# Side-chain preferences of a minibinder against the response regulator PleD

The binder covers a largely nonpolar surface of the response regulator PleD from Planctomycetia, formed by strands and the adjoining helices and loops. All structures and binding outcomes described here are computed, not measured.

Target sequence: MSDSTLPEGTHRILIADDNVANRELLEAYLAEIDCEIETSVDGQDTLDKIASFEPDVVLLDVMMPKLSGFEVCKQIKDNPDTSHVMVFVDVSNAFAMP

Starting binder: SPEEEEKALLILIILIALLIITIRALRRAKEEGEEGDEEVKKIEKEVIKAAKEALKIYKDPKFRKIVRRRFPKKFKKLEKLAEELERELQ

Backbone model:
């Protein structure tokens, strides 16, 4: 039985952004944090990855193709299996969208 | 609790990173756009307010003492980001 004094709290972060530069920027800001990072490139890919990667936190770009970030956020919060996931909505690319 | 403190530290790191990115994007929009500066100004005020609140949490002596001791690597990252955010607010 393993009982080592391993650090708690490896967190799983999903970065949902279709822009390579934005994803790389977010990954750079999260570098050196002891966490697992996965990326997704559109709204449907994000929903698929939430199921497979089971993130604790989603960084969600509102300007993604297929399903908008707002639609994805709604689906996350409407599903009891995923409603606990912390969602941060990135509006930096959406100043033309209210 | 240690679990809650680590989660709060992670949340603060992510929040500050997103605030920096958003402030820079807002400034670019202000410099390039003539129109819509009223909407950009309203959003900017909210983002600056959020940034100041995040920095207040970061500067809380009780929070700093606990997280610096328990999570030194994450705290070092937070410190770098907080300094960057402060520069953006000048």
């Amino acid at each position: 039985m393993s009982d080592s004094t391993l650090p708690e709290g490896t967190h799983r972060i999903l970065i949902a952004d279709d822009n390579v530069a934005n994803r790389e920027l977010l990954e750079a800001y999260l570098a050196e944090i002891d966490c697992e990072i996965e990326t997704s490139v559109d709204g449907q890919d994000t929903l698929d990855k939430i199921a497979s990667f089971e993130p604790d936190v989603v960084l969600l770009d509102v300007m993604m193709p297929k399903l908008s970030g707002f639609e994805v956020c709604k689906q996350i919060k409407d599903n009891p299996d995923t409603s606990h996931v912390m969602v941060f909505v990135d509006v930096s690319n959406a100043f033309a969208m209210p | 609790s240690p679990e809650e403190e680590e989660k709060a530290l992670l949340i603060l790191i992510i929040l500050i990173a997103l605030l920096i990115i958003t402030i820079r994007a807002l400034r670019r929009a202000k410099e390039e756009g003539e129109e819509g500066d009223e909407e950009v100004k309203k959003i900017e005020k909210e983002v600056i307010k959020a940034a100041k609140e995040a920095l207040k949490i970061y500067k809380d002596p009780k929070f700093r003492k606990i997280v610096r001791r328990r999570f030194p690597k994450k705290f070092k990252k937070l410190e770098k980001l907080a300094e960057e955010l402060e520069r953006e607010l000048q």

The 90-residue binder lays its first helix across this surface, with its fourth helix alongside target Y29 and I33. Each mutant carries one mutation in the binder and is compared with the parent, the best design up to that point.

## 1. K74N

Binder K74, in helix 4, only grazes target I33 and D34. With K74N, the binder is expected to bind about as tightly, and the parent stays. Asparagine is just as peripheral, so probably little is at stake.

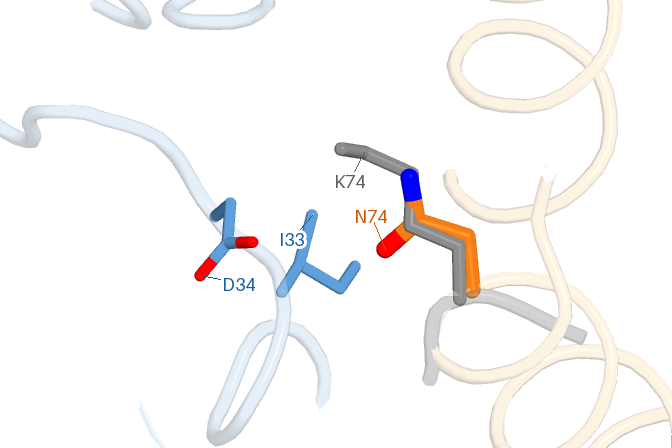
K74N beside target I33 and D34, with the old side chain gray, the new one orange and target residues blue. Dashes in these pictures mark polar contacts in a single prediction; the discussion ignores those that don't recur across predictions.

## 2. L10Q

Binder L10, in helix 1, rests against target H11 and I33. The interface after L10Q is plausibly far less stable, and the mutation is dropped. The mutant cannot be placed reliably on the target, perhaps because a polar amide is costly to bury here.

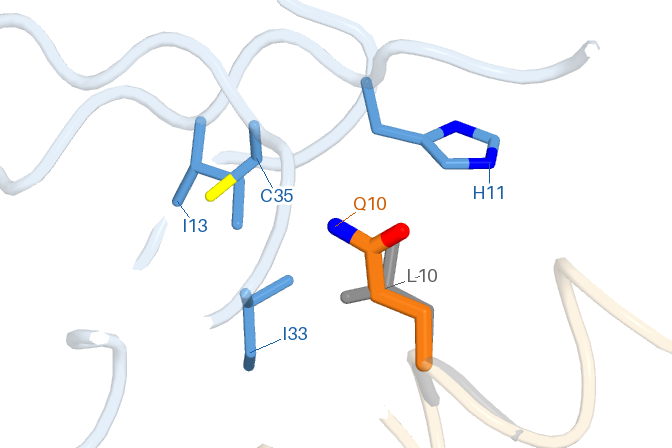
L10Q laid onto the parent's pose, with target H11, I13, I33 and C35.

## 3. K77L

Here K77L is examined, replacing a helix 4 lysine that touches target Y29 and I33 and hydrogen-bonds to the Y29 backbone. Predicted binding is essentially unaffected, so the parent stands. Leucine keeps only the I33 contact, while binder K7 gains one with target M86. The hydrogen bond appears dispensable.

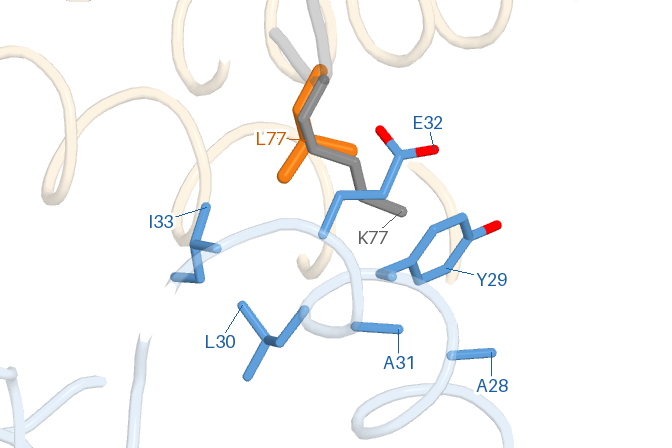
K77L and the target segment from A28 to I33.

## 4. L10F

L10F puts an aromatic ring in place of the leucine touching target H11 and I33. The binder is expected to bind about as tightly, and leucine is retained. Phenylalanine keeps these partners and also reaches target I13 and V57. Taken with L10Q, this suggests that nonpolar character matters more than size.

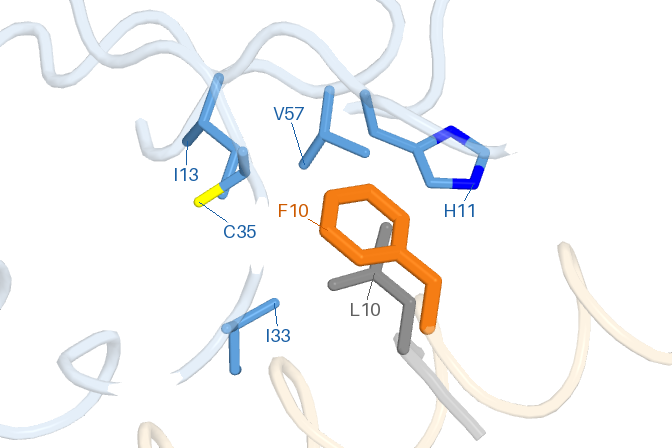
L10F among target H11, I13, I33, C35 and V57.

## 5. L26I

Binder L26, in helix 1, leans on target F95. The interface after L26I is plausibly as stable as before, leaving the parent unchanged. Isoleucine makes no persistent target contact, which implies that the leucine contributes little.

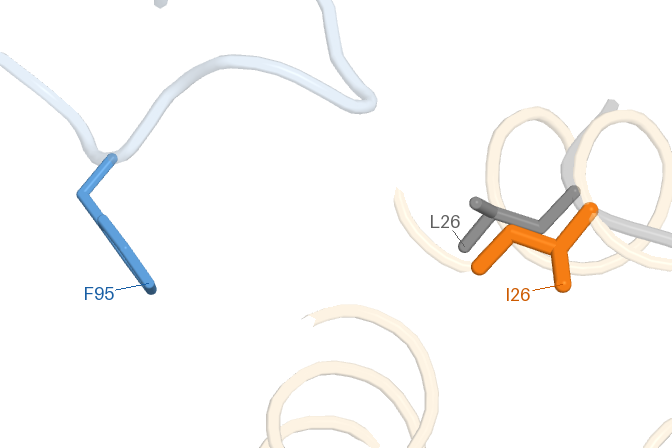
L26I near target F95.

## 6. L26F

L26F alters the same neighbour of target F95. Binding is predicted to be essentially unaffected, and the mutation is not kept. Phenylalanine maintains the contact, but neither losing it nor making it with a ring seems to matter.

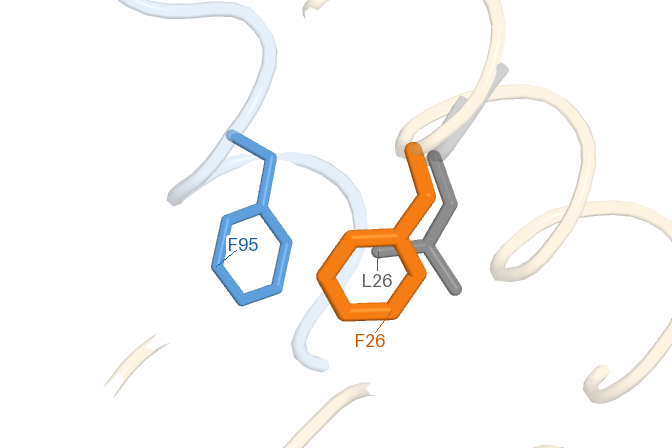
L26F with target F95.

## 7. I11Y

Binder I11, in helix 1, touches F88 on a target strand. With I11Y, the binder is expected to bind more tightly, and this mutant becomes the parent. Tyrosine spans target V57, M86 and F88, probably covering nonpolar surface beyond the reach of isoleucine. Elsewhere, binder E6 gains contact with target H11 and a hydrogen bond to the G9 backbone, and binder F71 meets target E8.

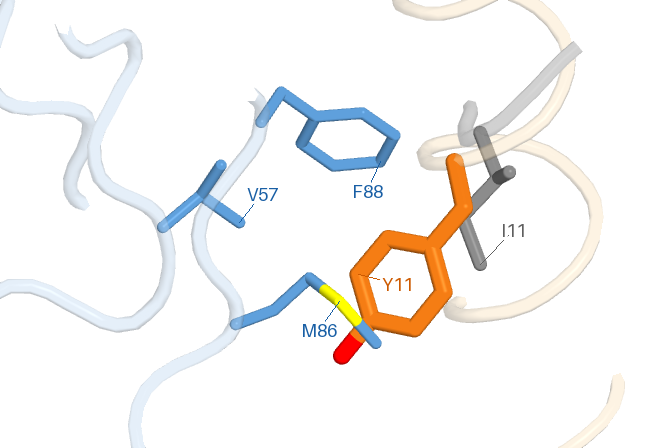
I11Y with target V57, M86 and F88.

## 8. R70F

Binder R70, in helix 3, brushes target L6 and E8. The interface after R70F is plausibly about as stable, so arginine remains. Phenylalanine lies against target L6, and their backbones hydrogen-bond. Lost contacts, including those between binder K73 and target E8, may offset this gain.

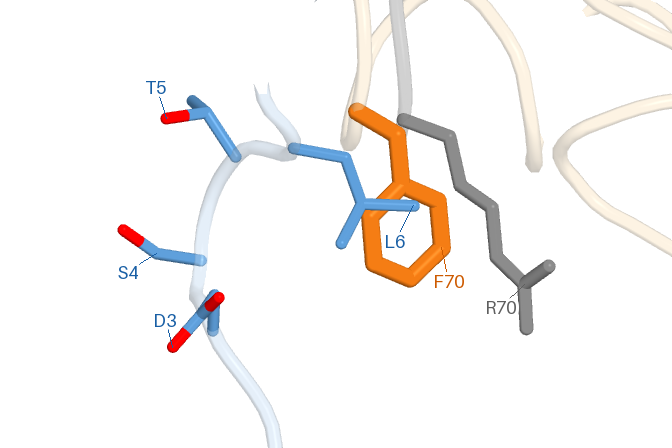
R70F beside target D3, S4, T5 and L6.

## 9. E84L

Here E84L is examined, removing a helix 4 glutamate that hydrogen-bonds to target Y29. Predicted binding is about the same, and the parent is kept. Leucine finds no lasting partner, while binder K77 gains a hydrogen bond to the backbone of target A31. The glutamate's bond may be worth little because water can replace it.

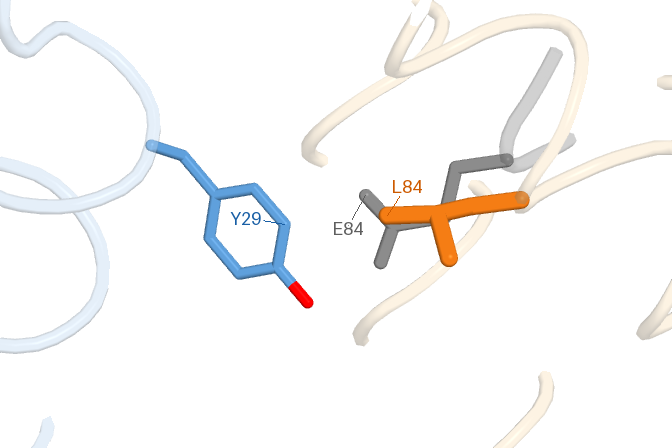
E84L near target Y29.

## 10. R24N

Binder R24, in helix 1, also hydrogen-bonds to target Y29. With R24N, the binder is expected to bind about as tightly, and the parent stays. The shorter asparagine loses steady contact with the target, again suggesting that an individual hydrogen bond to this tyrosine is expendable.

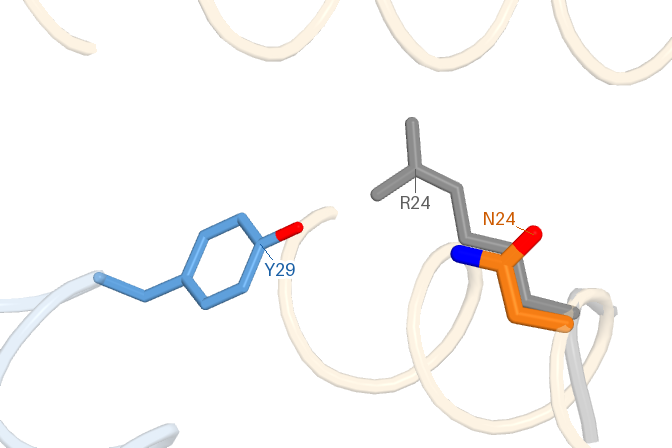
R24N near target Y29.

## 11. Y11W

The parent's Y11 covers target V57, M86 and F88. The interface after Y11W is plausibly less stable, so tyrosine is retained. Tryptophan keeps M86 and F88 but loses V57, and binder K73 and K74 lose backbone hydrogen bonds to target E8. The larger ring system probably fits less well and may shift the binder.

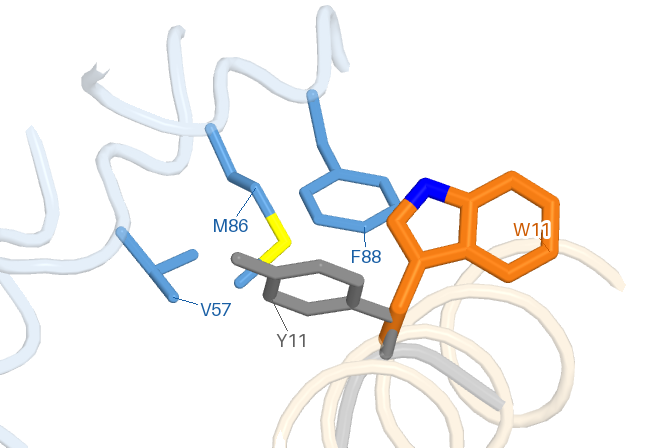
Y11W with target V57, M86 and F88.

## 12. A17I

A17I enlarges a helix 1 alanine that touches target Y29. Binding is predicted to be enhanced, and this mutant, which also carries I11Y, becomes the parent. Isoleucine contacts the same tyrosine and probably fills space that alanine leaves empty. Binder I20 loses contact with target Y29, while binder R70 and F71 engage target L6.

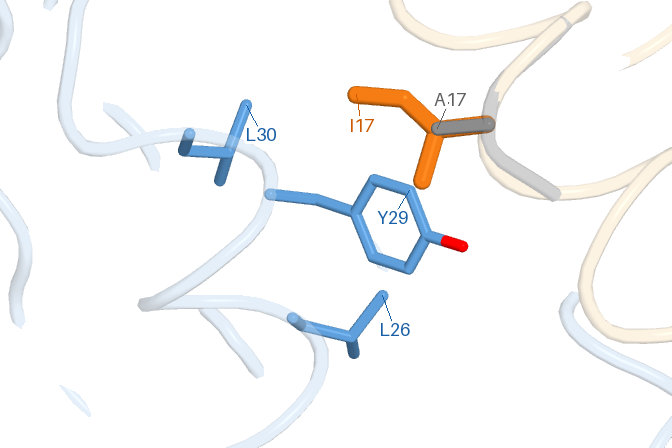
A17I with target L26, Y29 and L30.

## 13. L18R

Binder L18, in helix 1, lies against target F88 and D90. With L18R, the binder is expected to bind far less tightly, and the mutation is discarded. Arginine forms a salt bridge with D90 and touches target L59, but leaves F88. The ion pair probably cannot repay the lost packing and the cost of partly burying a charge.

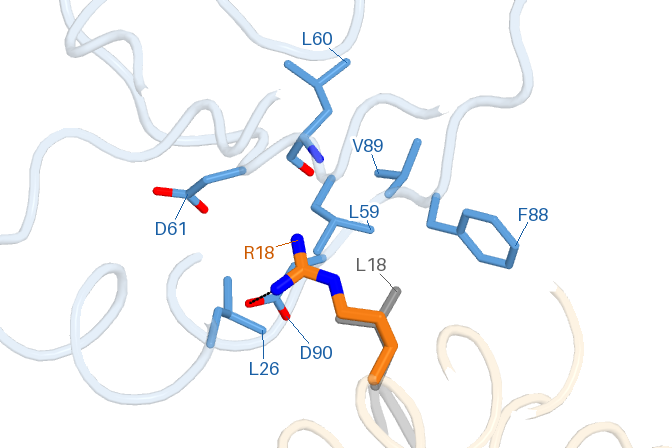
L18R among target L26, L59 to D61 and F88 to D90.

## 14. I17F

The parent's I17 sits against target Y29. The interface after I17F is plausibly far less stable, so isoleucine stays. Phenylalanine touches target L26 as well as Y29, but binder I13 loses target I33 and binder I21 loses target L25. The space seems to suit a side chain larger than alanine, yet a ring may push the helix out of position.

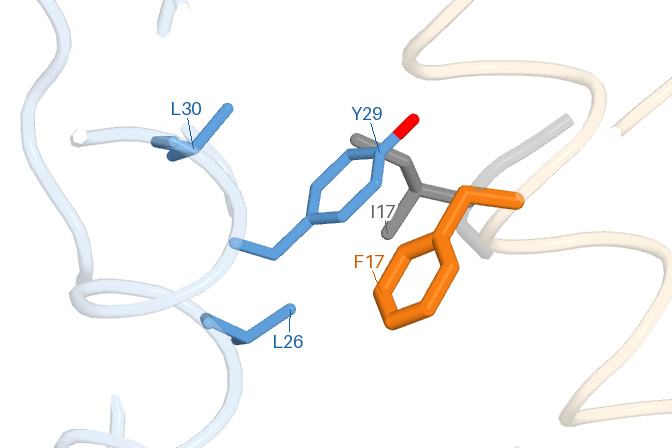
I17F with target L26, Y29 and L30.

## 15. A29G

Here A29G is examined, at a helix 1 alanine that scarcely reaches target F95. Predicted binding is essentially unaffected, and the parent stands. Glycine has no steady partner, while binder T22 picks up a contact with F95. The alanine's methyl group appears unimportant.

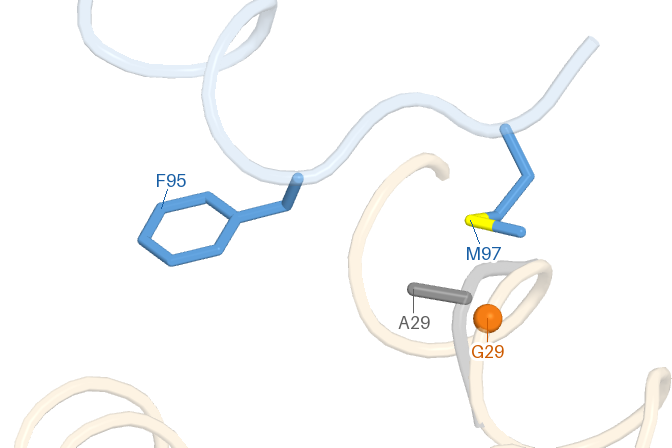
A29G near target F95 and M97.

## 16. I13V

Binder I13, in helix 1, contacts target I33. With I13V, the binder is expected to bind less tightly, and isoleucine is kept. Valine still touches I33, but binder R70 loses its hold on target L6, and binder K73 its backbone hydrogen bond to target E8. The shorter side chain may pack more loosely, although the local contacts alone do not explain the result.

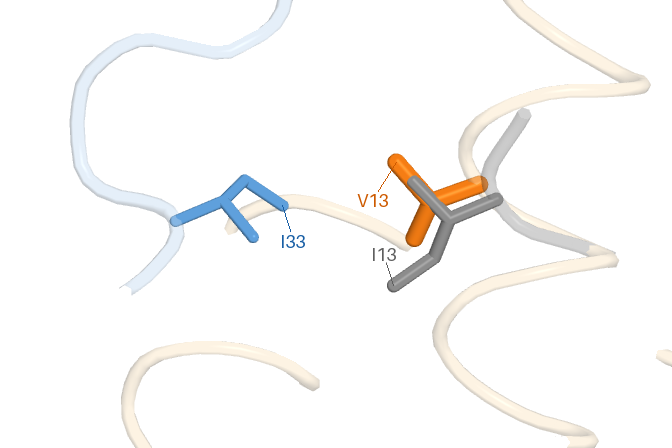
I13V against target I33.

## 17. R70T

In the current parent, R70 lies against target L6, and their backbones hydrogen-bond. The interface after R70T is plausibly as stable as before, so the parent is unchanged. Threonine preserves both interactions, though binder F71 loses contact with L6. Since arginine, phenylalanine and threonine all support the backbone bond, side-chain identity seems secondary.

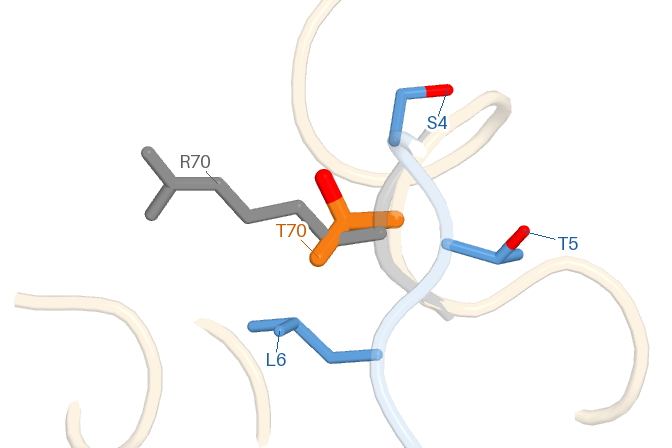
R70T beside target S4, T5 and L6.

## 18. K74M

K74M replaces a lysine that now forms a salt bridge with target E8 and hydrogen bonds to target H11 and the E8–G9 backbone. Binding is predicted to be essentially unaffected, and lysine remains. Methionine makes no sustained target contact, while binder E6 gains a hydrogen bond to H11. As with K74N, the lysine appears replaceable, perhaps because its polar bonds compete with water.

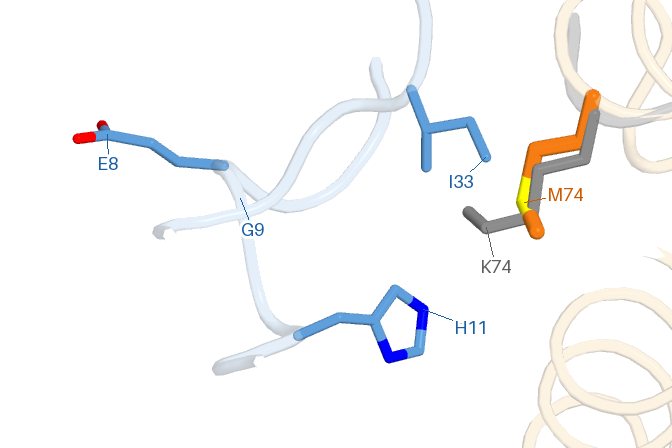
K74M with target E8, G9, H11 and I33.

## 19. L18W

L18W enlarges the leucine that meets target F88 and D90. The binder is expected to bind far less tightly, and the mutation is rejected. Tryptophan hydrogen-bonds to the backbone of target V89 but loses leucine's contacts, although binder L15 now reaches F88. Like arginine, it may be too large to sit where leucine does.

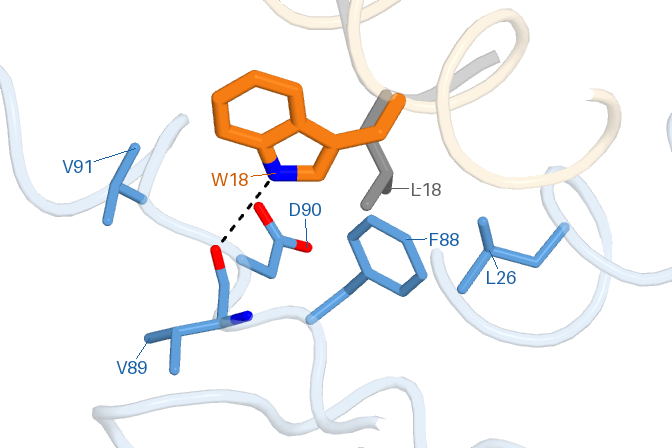
L18W with target L26 and F88 to V91.

## What the target wants from a binder

The best design carries I11Y and A17I. Its interface is modelled with confidence, and it is predicted to bind far better than the starting binder.

Final binder: SPEEEEKALLYLIILIILLIITIRALRRAKEEGEEGDEEVKKIEKEVIKAAKEALKIYKDPKFRKIVRRRFPKKFKKLEKLAEELERELQ

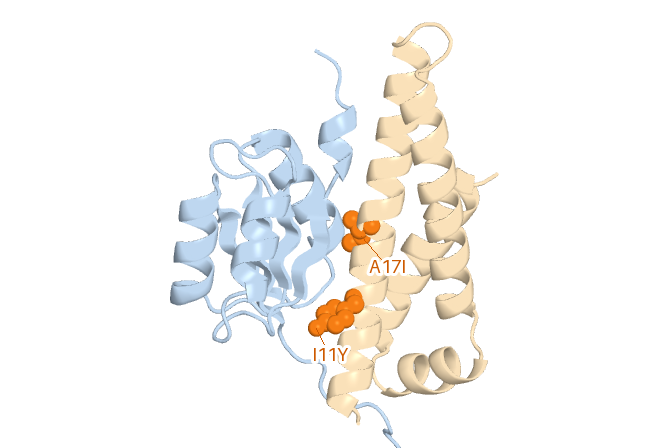
The final complex, with the target pale blue, the binder pale orange and the side chains that differ from the start as orange spheres.

The predictions favor a closely fitted nonpolar face on binder helix 1. Position 10, by target H11, accepts leucine or phenylalanine. Position 11 does best with tyrosine, over target M86 and F88. Isoleucine is preferred at position 13, against target I33, and at position 17, against target Y29. Position 18 favors leucine against target F88. Binder I14 and I21 also lie in this face, but their preferences are untested.

Binder positions 24, 26, 29, 70, 74, 77 and 84 tolerate the individual mutations tried, even when hydrogen bonds or a salt bridge are lost. Within the nonpolar face, the predictions argue against glutamine at 10, shortening to valine at 13, and oversized side chains, namely tryptophan at 11 or 18 and phenylalanine at 17. They also disfavor arginine at 18, despite its salt bridge with target D90.